Mutating a minibinder against a DUF3168 domain-containing protein

The target was a DUF3168 domain-containing protein from Granulicella mallensis.

Target sequence: MIESGLYQLITANAGFSAIAGNRLYPLVLPDSLVQSDTTQPSATYQTVSSVPVYTNDGPAGCVLARVQFDCFAAAYADAKSVSDAIRKTLDGYTGTLPDGTPVSNCWIDNVTDSYSQDTRLYRTSTDYRVLYAQQ

Starting binder, 82 residues: HVGPDEELFVLSASADASLDEILQAFRTAVRKHGNRALARILAELERAGSLADLRRRMRELDIEVRPNRGGRIQMVFTAKKN

The predicted pose of the binder on its target:
Amino acid sequence: MIESGLYQLITANAGFSAIAGNRLYPLVLPDSLVQSDTTQPSATYQTVSSVPVYTNDGPAGCVLARVQFDCFAAAYADAKSVSDAIRKTLDGYTGTLPDGTPVSNCWIDNVTDSYSQDTRLYRTSTDYRVLYAQQ
Amino acid sequence: HVGPDEELFVLSASADASLDEILQAFRTAVRKHGNRALARILAELERAGSLADLRRRMRELDIEVRPNRGGRIQMVFTAKKN
Repeated sequence: MIESGLYQLITANAGFSAIAGNRLYPLVLPDSLVQSDTTQPSATYQTVSSVPVYTNDGPAGCVLARVQFDCFAAAYADAKSVSDAIRKTLDGYTGTLPDGTPVSNCWIDNVTDSYSQDTRLYRTSTDYRVLYAQQ
Repeated sequence: HVGPDEELFVLSASADASLDEILQAFRTAVRKHGNRALARILAELERAGSLADLRRRMRELDIEVRPNRGGRIQMVFTAKKN
């Protein structure tokens, strides 16, 4: 499961935690956060797809995952700042995640910004491709 | 975009890899995985007389060549399962 290692890596990053604490959630924001007009900057993660990958090197069981991070804030600049903190951690990442998962590449696939009148939250949605080895 | 009868291959080489170094990436993958469709792809690529010819053959076979960090490239494609 790639999400556990990514969660640990991102929430341990000082840049992310200074802005968003540990407010990184699977799929959706908690209701208590969304109900407040002063929602603290936060993010969600979701694996959109995963496919097995066959390589010329390294161990067997490589996977290419597409992982989406949505960053939310009451101010546009704050949503971008959370997104930038994740980008600085993940873009070009290669190494071993805190849960022991080897990652051979991680890169941005696309970025989309939006605003919801219903929640009054800005959202920066970023998709990453993560090439990793299952073990 | 990967069908149920297909496998996704991602092969890596140096961005300045020679003709032989790129072919070696495919040879290693054929040996490692034993995939017959990949062996047929390798046979077609082995006919290249130059790096430019190899790149042309890869395009014709729908092998995407992507830049990667650290001066690397990735060759991304699908091939039918055995």

All structures and mutation effects described here came from computation, not from experiment.

As a result of glutamate in place of the binder's Leu8, predicted affinity decreased. On the first strand, leucine had rested against target Val53 and Leu64 while its backbone paired with target Tyr54. The mutant could not be placed reliably, perhaps because a charge suited that hydrophobic patch poorly.

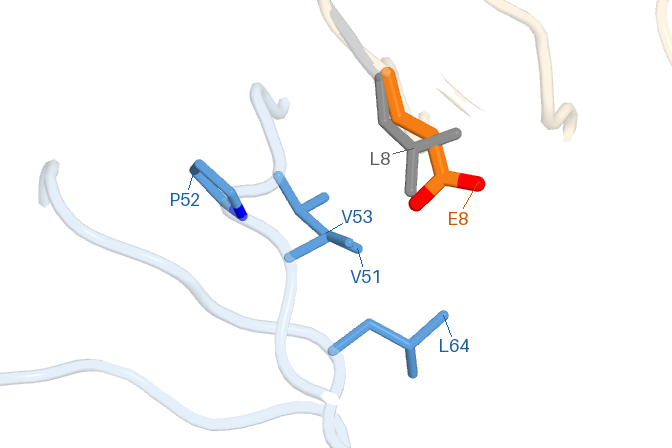
Glutamate in place of Leu8, overlaid on the earlier pose near target Val53 and Leu64, with the old side chain gray, the new orange and the target blue. Here and below, any dashes link polar atoms that lie close in one sampled model; the discussion ignores those that don't recur across predictions.

With histidine in place of Asn68, the binder plausibly bound the target worse. This second-strand asparagine had touched and hydrogen-bonded to target Asn105. The mutant's pose was uncertain, but a bulkier ring may have struggled to reproduce the amide's geometry.

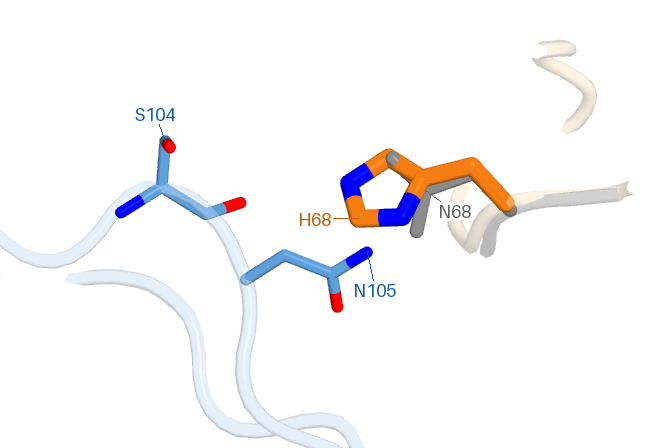
Histidine in place of Asn68, overlaid on the earlier pose beside target Ser104 and Asn105.

Per the model, histidine in place of Leu8 probably lowered affinity. Again no dependable pose emerged. With glutamate, this suggested that target Val53 and Leu64 preferred a nonpolar neighbour to a polar one, charged or not.

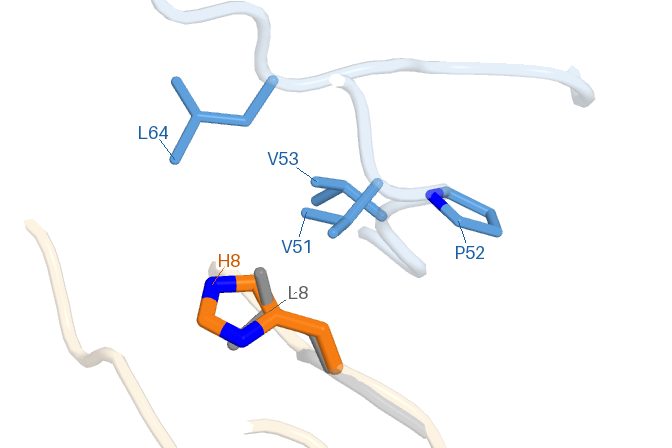
Histidine in place of Leu8, overlaid on the earlier pose near target Val53 and Leu64.

Predicted binding by the mutant with serine in place of Glu7 trailed that of the current lead, still the starting design. This first-strand glutamate had lain against target Tyr54 and hydrogen-bonded to it. Serine may have been too short to do both, though its placement was unresolved.

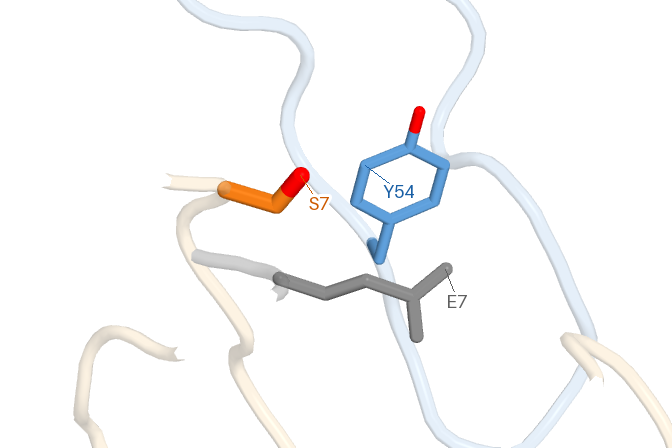
Serine in place of Glu7, with target Tyr54.

Grafting threonine in place of His33 and histidine in place of Asn68 onto the current lead loosened its predicted grip. His33, on the first helix, had contacted target Tyr54 and hydrogen-bonded to the backbone of target Thr55. The pose was unreliable, and since His68 had already been unfavorable alone, threonine's effect remained unknown.

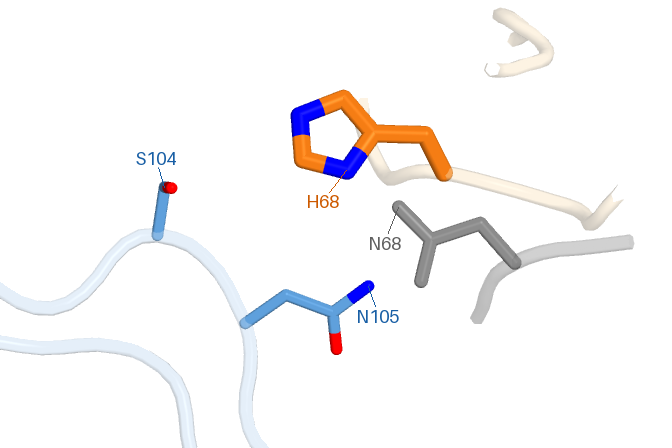
Histidine in place of Asn68 in the double mutant, with target Ser104 and Asn105.

Checked in silico, arginine in place of Gln74 looked like a downgrade. The third-strand glutamine had only grazed target Asn105, Trp107 and Leu131. No trustworthy pose resulted; a long, charged side chain may have been hard to accommodate there.

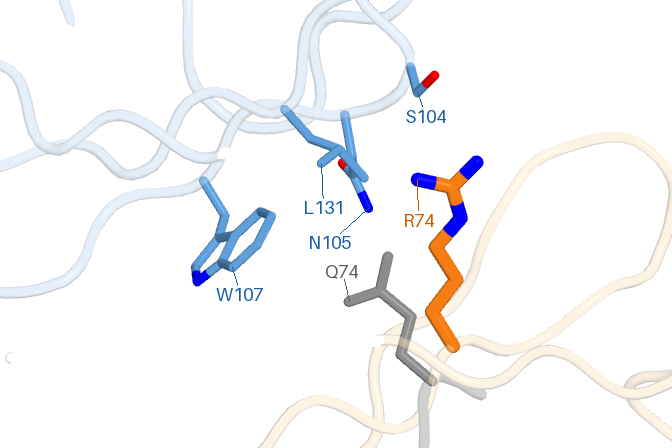
Arginine in place of Gln74, with target Ser104, Asn105, Trp107 and Leu131.

As a result of aspartate in place of His1 and isoleucine in place of Ala29, predicted affinity increased, and this mutant became the current lead. Neither terminal residue held a steady contact. On the first helix, alanine had touched target Asn56, whereas isoleucine lay against target Tyr54 and Thr55. The larger hydrophobic surface may have outweighed the hydrogen bonds lost by the binder's Glu7 and Lys32, though neither mutation was tested alone.

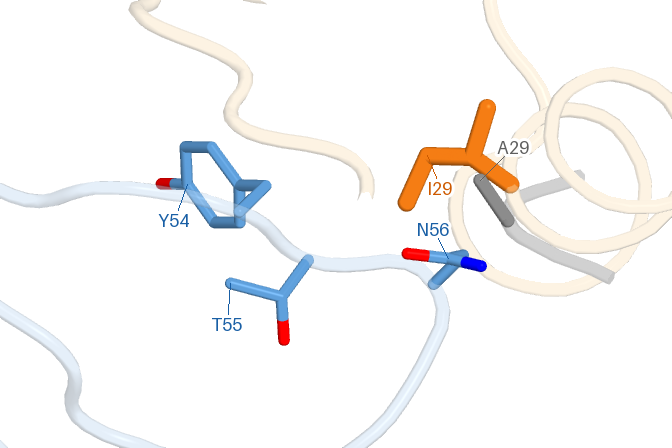
Isoleucine in place of Ala29, with target Tyr54, Thr55 and Asn56.

With glutamine in place of Glu7 and tyrosine in place of Phe9, the binder plausibly bound about the same, and the pair was not kept. Both first-strand positions stayed against target Tyr54. Glutamine, whose amide can donate hydrogen bonds, added one to the backbone of target Pro52, without evident net benefit.

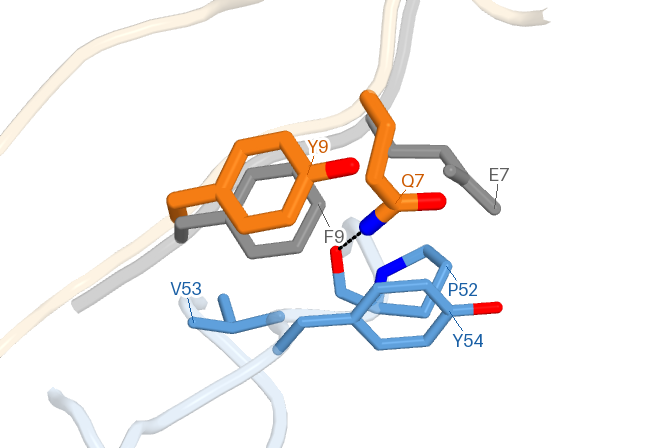
Glutamine in place of Glu7 and tyrosine in place of Phe9, with target Pro52, Val53 and Tyr54.

Per the model, methionine in place of Val10 probably boosted affinity, and it joined the current lead. Both first-strand residues touched target Val53 and Leu131 and paired with the backbone of target Tyr54. The binder's Arg69 gained a hydrogen bond to target Asn105, while its Arg66, Asn68 and Gln74 lost contacts. These exchanges did not clearly explain the gain.

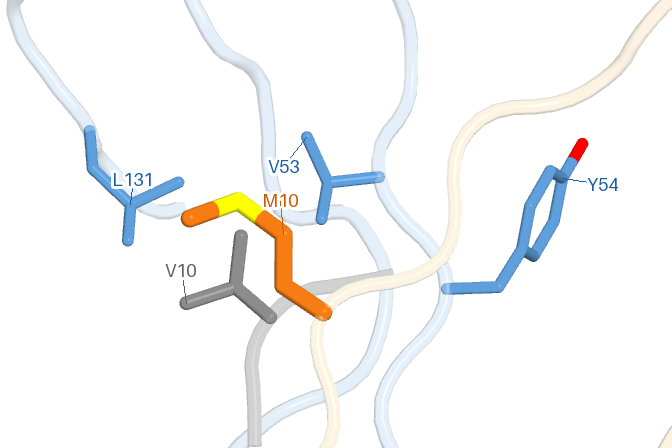
Methionine in place of Val10, with target Val53, Tyr54 and Leu131.

Predicted binding with leucine in place of Met10 trailed that of the current lead. Leucine kept the same partners, but the binder's Arg69 lost its bond to target Asn105. Hydrophobicity alone evidently did not decide this position; shape may have mattered too.

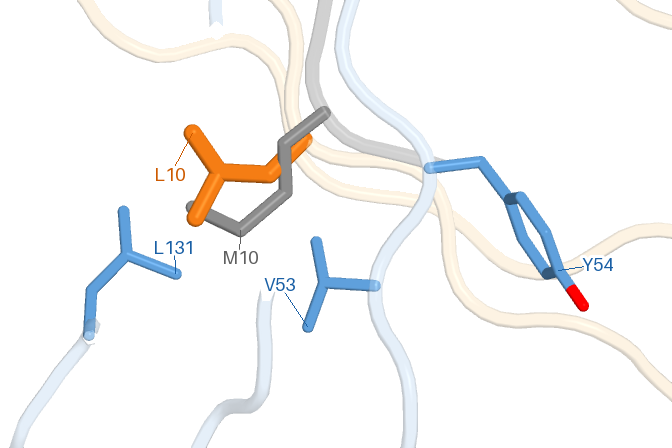
Leucine in place of Met10, with target Val53, Tyr54 and Leu131.

Grafting histidine in place of the binder's Arg66 onto the current lead greatly improved its predicted grip, and the mutation was kept. This second-strand arginine had only brushed target Trp107. Histidine packed against and hydrogen-bonded to it, while its backbone bonded to target Asn105. A compact polar ring probably seated the strand better against the indole. Despite a few losses elsewhere, the binder's Leu8 also reached target Val51, and its Met10 and Pro67 gained backbone bonds to target Thr55 and Asn105, respectively.

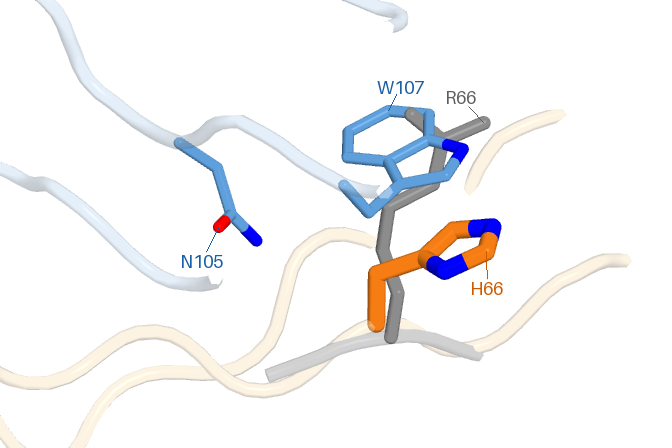
Histidine in place of Arg66, with the old binder overlaid on the new pose beside target Asn105 and Trp107.

Checked in silico, glutamine in place of Leu8, arginine in place of Met10 and glutamine in place of Glu64 looked like a major downgrade. No reliable pose remained. Second-strand Glu64 had scarcely met target Trp107, so the likelier cause was putting polar groups at both positions facing target Val53.

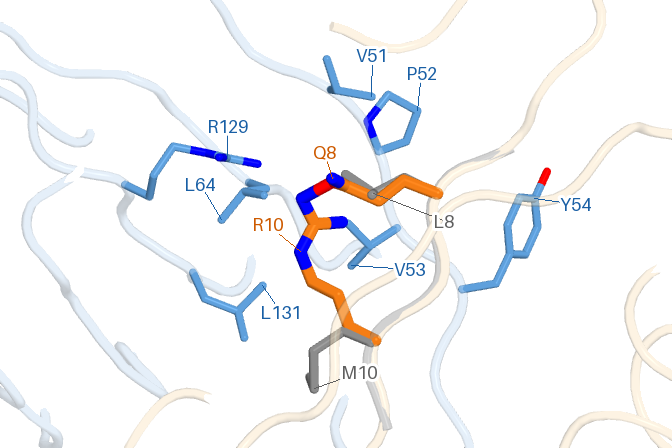
Arginine in place of Met10 and glutamine in place of Leu8, overlaid on the earlier pose near target Val51, Val53, Leu64 and Leu131.

As a result of valine in place of Glu7, serine in place of Leu11 and leucine in place of His66, predicted affinity fell sharply. Valine and leucine still touched target Tyr54 and Trp107, respectively, but their side chains could not hydrogen-bond. First-strand Ser11 gave up leucine's contact with target Asn56, and the binder's Met10 left target Val53. Any of these losses could have contributed.

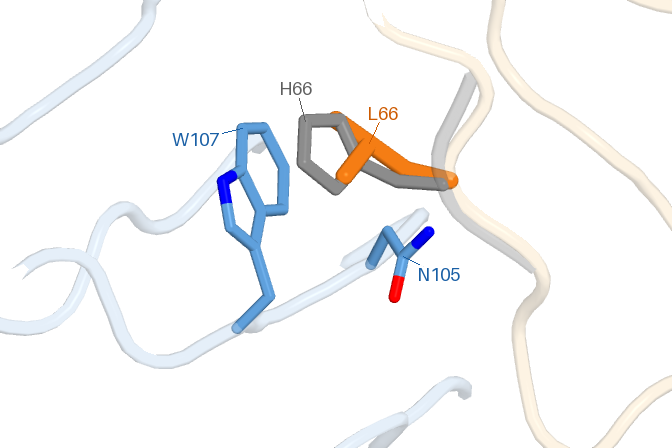
Leucine in place of His66, with target Asn105 and Trp107.

With alanine in place of Leu11, arginine in place of His66 and glycine in place of Gln74, the binder plausibly bound far worse. Arginine touched target Trp107 but lost both of histidine's hydrogen bonds. Alanine hardly reached target Asn56, and glycine abandoned target Asn105 and Leu131. The reversal at position 66 fitted the earlier single mutant, although both truncations may have added to the cost.

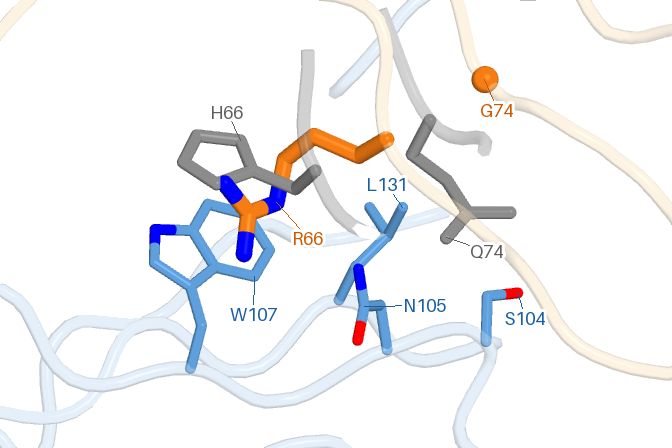
Arginine in place of His66 and glycine in place of Gln74, with target Asn105, Trp107 and Leu131.

Per the model, proline in place of Ser12, proline in place of Arg72 and glutamate in place of Gln74 probably lowered affinity greatly. Ser12's backbone had bonded to target Asn56, Arg72 had skimmed target Asp57, and Gln74 had bonded to target Asn105. The mutant had no dependable pose. Proline lacks a backbone amide hydrogen and may have disrupted the first and third strands, but glutamate's charge could also have hurt.

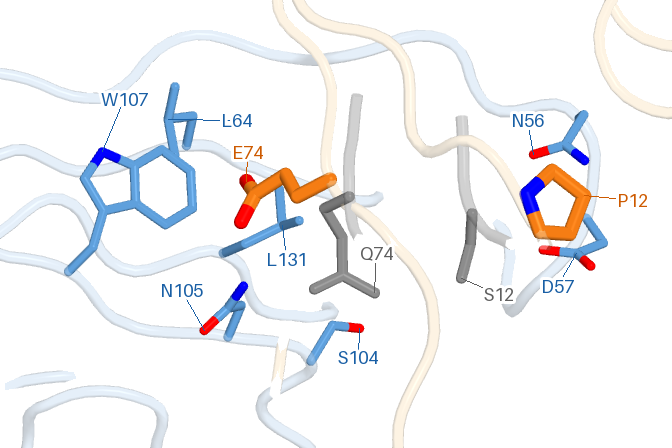
Glutamate in place of Gln74 and proline in place of Ser12, overlaid on the earlier pose near target Asn56, Asp57, Asn105 and Leu131.

Predicted binding with glutamine in place of Glu7, valine in place of Met10 and histidine in place of Gln74 surpassed that of the current lead, and all three were kept. Gln7 preserved the contacts with target Tyr54. Val10 retained target Val53 and Leu131 but lost the backbone bond to target Thr55. His74 kept glutamine's contacts with target Asn105 and Leu131 and also reached target Ser104. Its ring may have fitted more broadly, but no mutant isolated it.

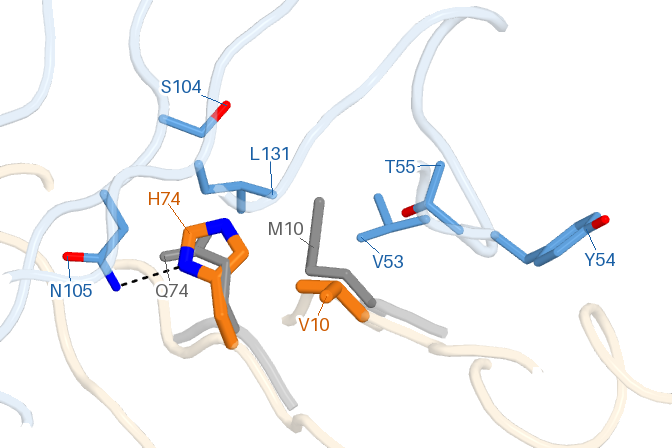
Valine in place of Met10 and histidine in place of Gln74, with target Val53, Tyr54, Ser104, Asn105 and Leu131.

Grafting isoleucine in place of Leu8, aspartate in place of Asn68 and alanine in place of Gly70 onto the current lead loosened its predicted grip. Isoleucine held target Val51 and Val53 but missed Leu64. Aspartate lost asparagine's bond to the backbone of target Ser104, perhaps for want of a donor. Loop position 70 remained only marginally in touch with target Thr94. New hydrogen bonds from the binder's Ser12 and Arg69 apparently did not compensate.

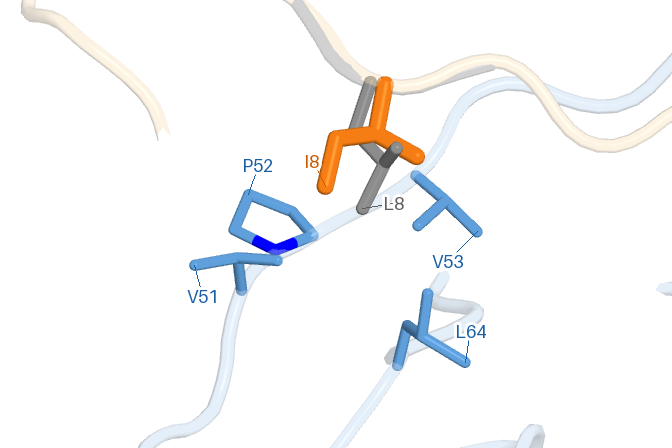
Isoleucine in place of Leu8, with target Val51, Pro52, Val53 and Leu64.

The best design carried Asp1, Gln7, Ile29, His66 and His74, with position 10 back at valine. It was predicted to bind far better than the start, through a confidently modelled interface. Here the binder's Asp1 formed salt bridges with target Arg66 and Arg129, as did its Arg72 with target Asp57.

Final binder: DVGPDEQLFVLSASADASLDEILQAFRTIVRKHGNRALARILAELERAGSLADLRRRMRELDIEVHPNRGGRIHMVFTAKKN

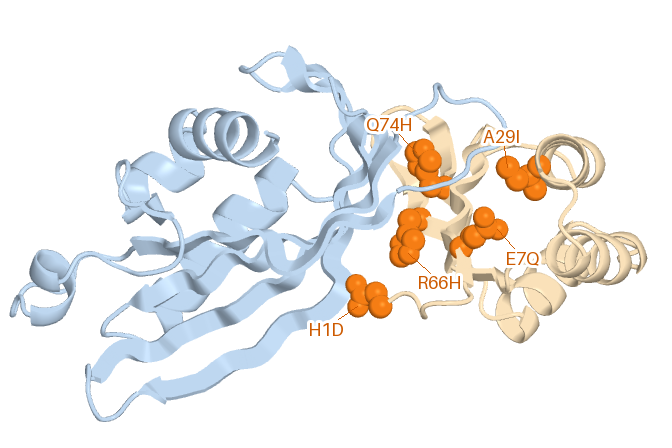
The final complex, with the target pale blue, the binder pale orange and side chains differing from the start as orange spheres.

The predictions favored a first strand paired with the backbone of target Tyr54 and Asn56. On the binder, they favored leucine at 8 against target Val51, Val53 and Leu64, and valine or methionine at 10 against target Val53 and Leu131. Target Tyr54 appeared to suit a long polar side chain at binder position 7, an aromatic at 9, isoleucine at 29 and histidine at 33.

At the neighbouring patch, the clearest predicted preference was binder His66 against target Trp107, supported by binder Asn68 and, less certainly, His74 around target Ser104 and Asn105. The predictions argued against polar residues at binder position 8, serine at 7, leucine at 10, histidine at 68 and arginine at 74. Shortening the binder's Leu11 or Gln74 and putting proline in its strands also looked unfavorable, though only in combined mutants.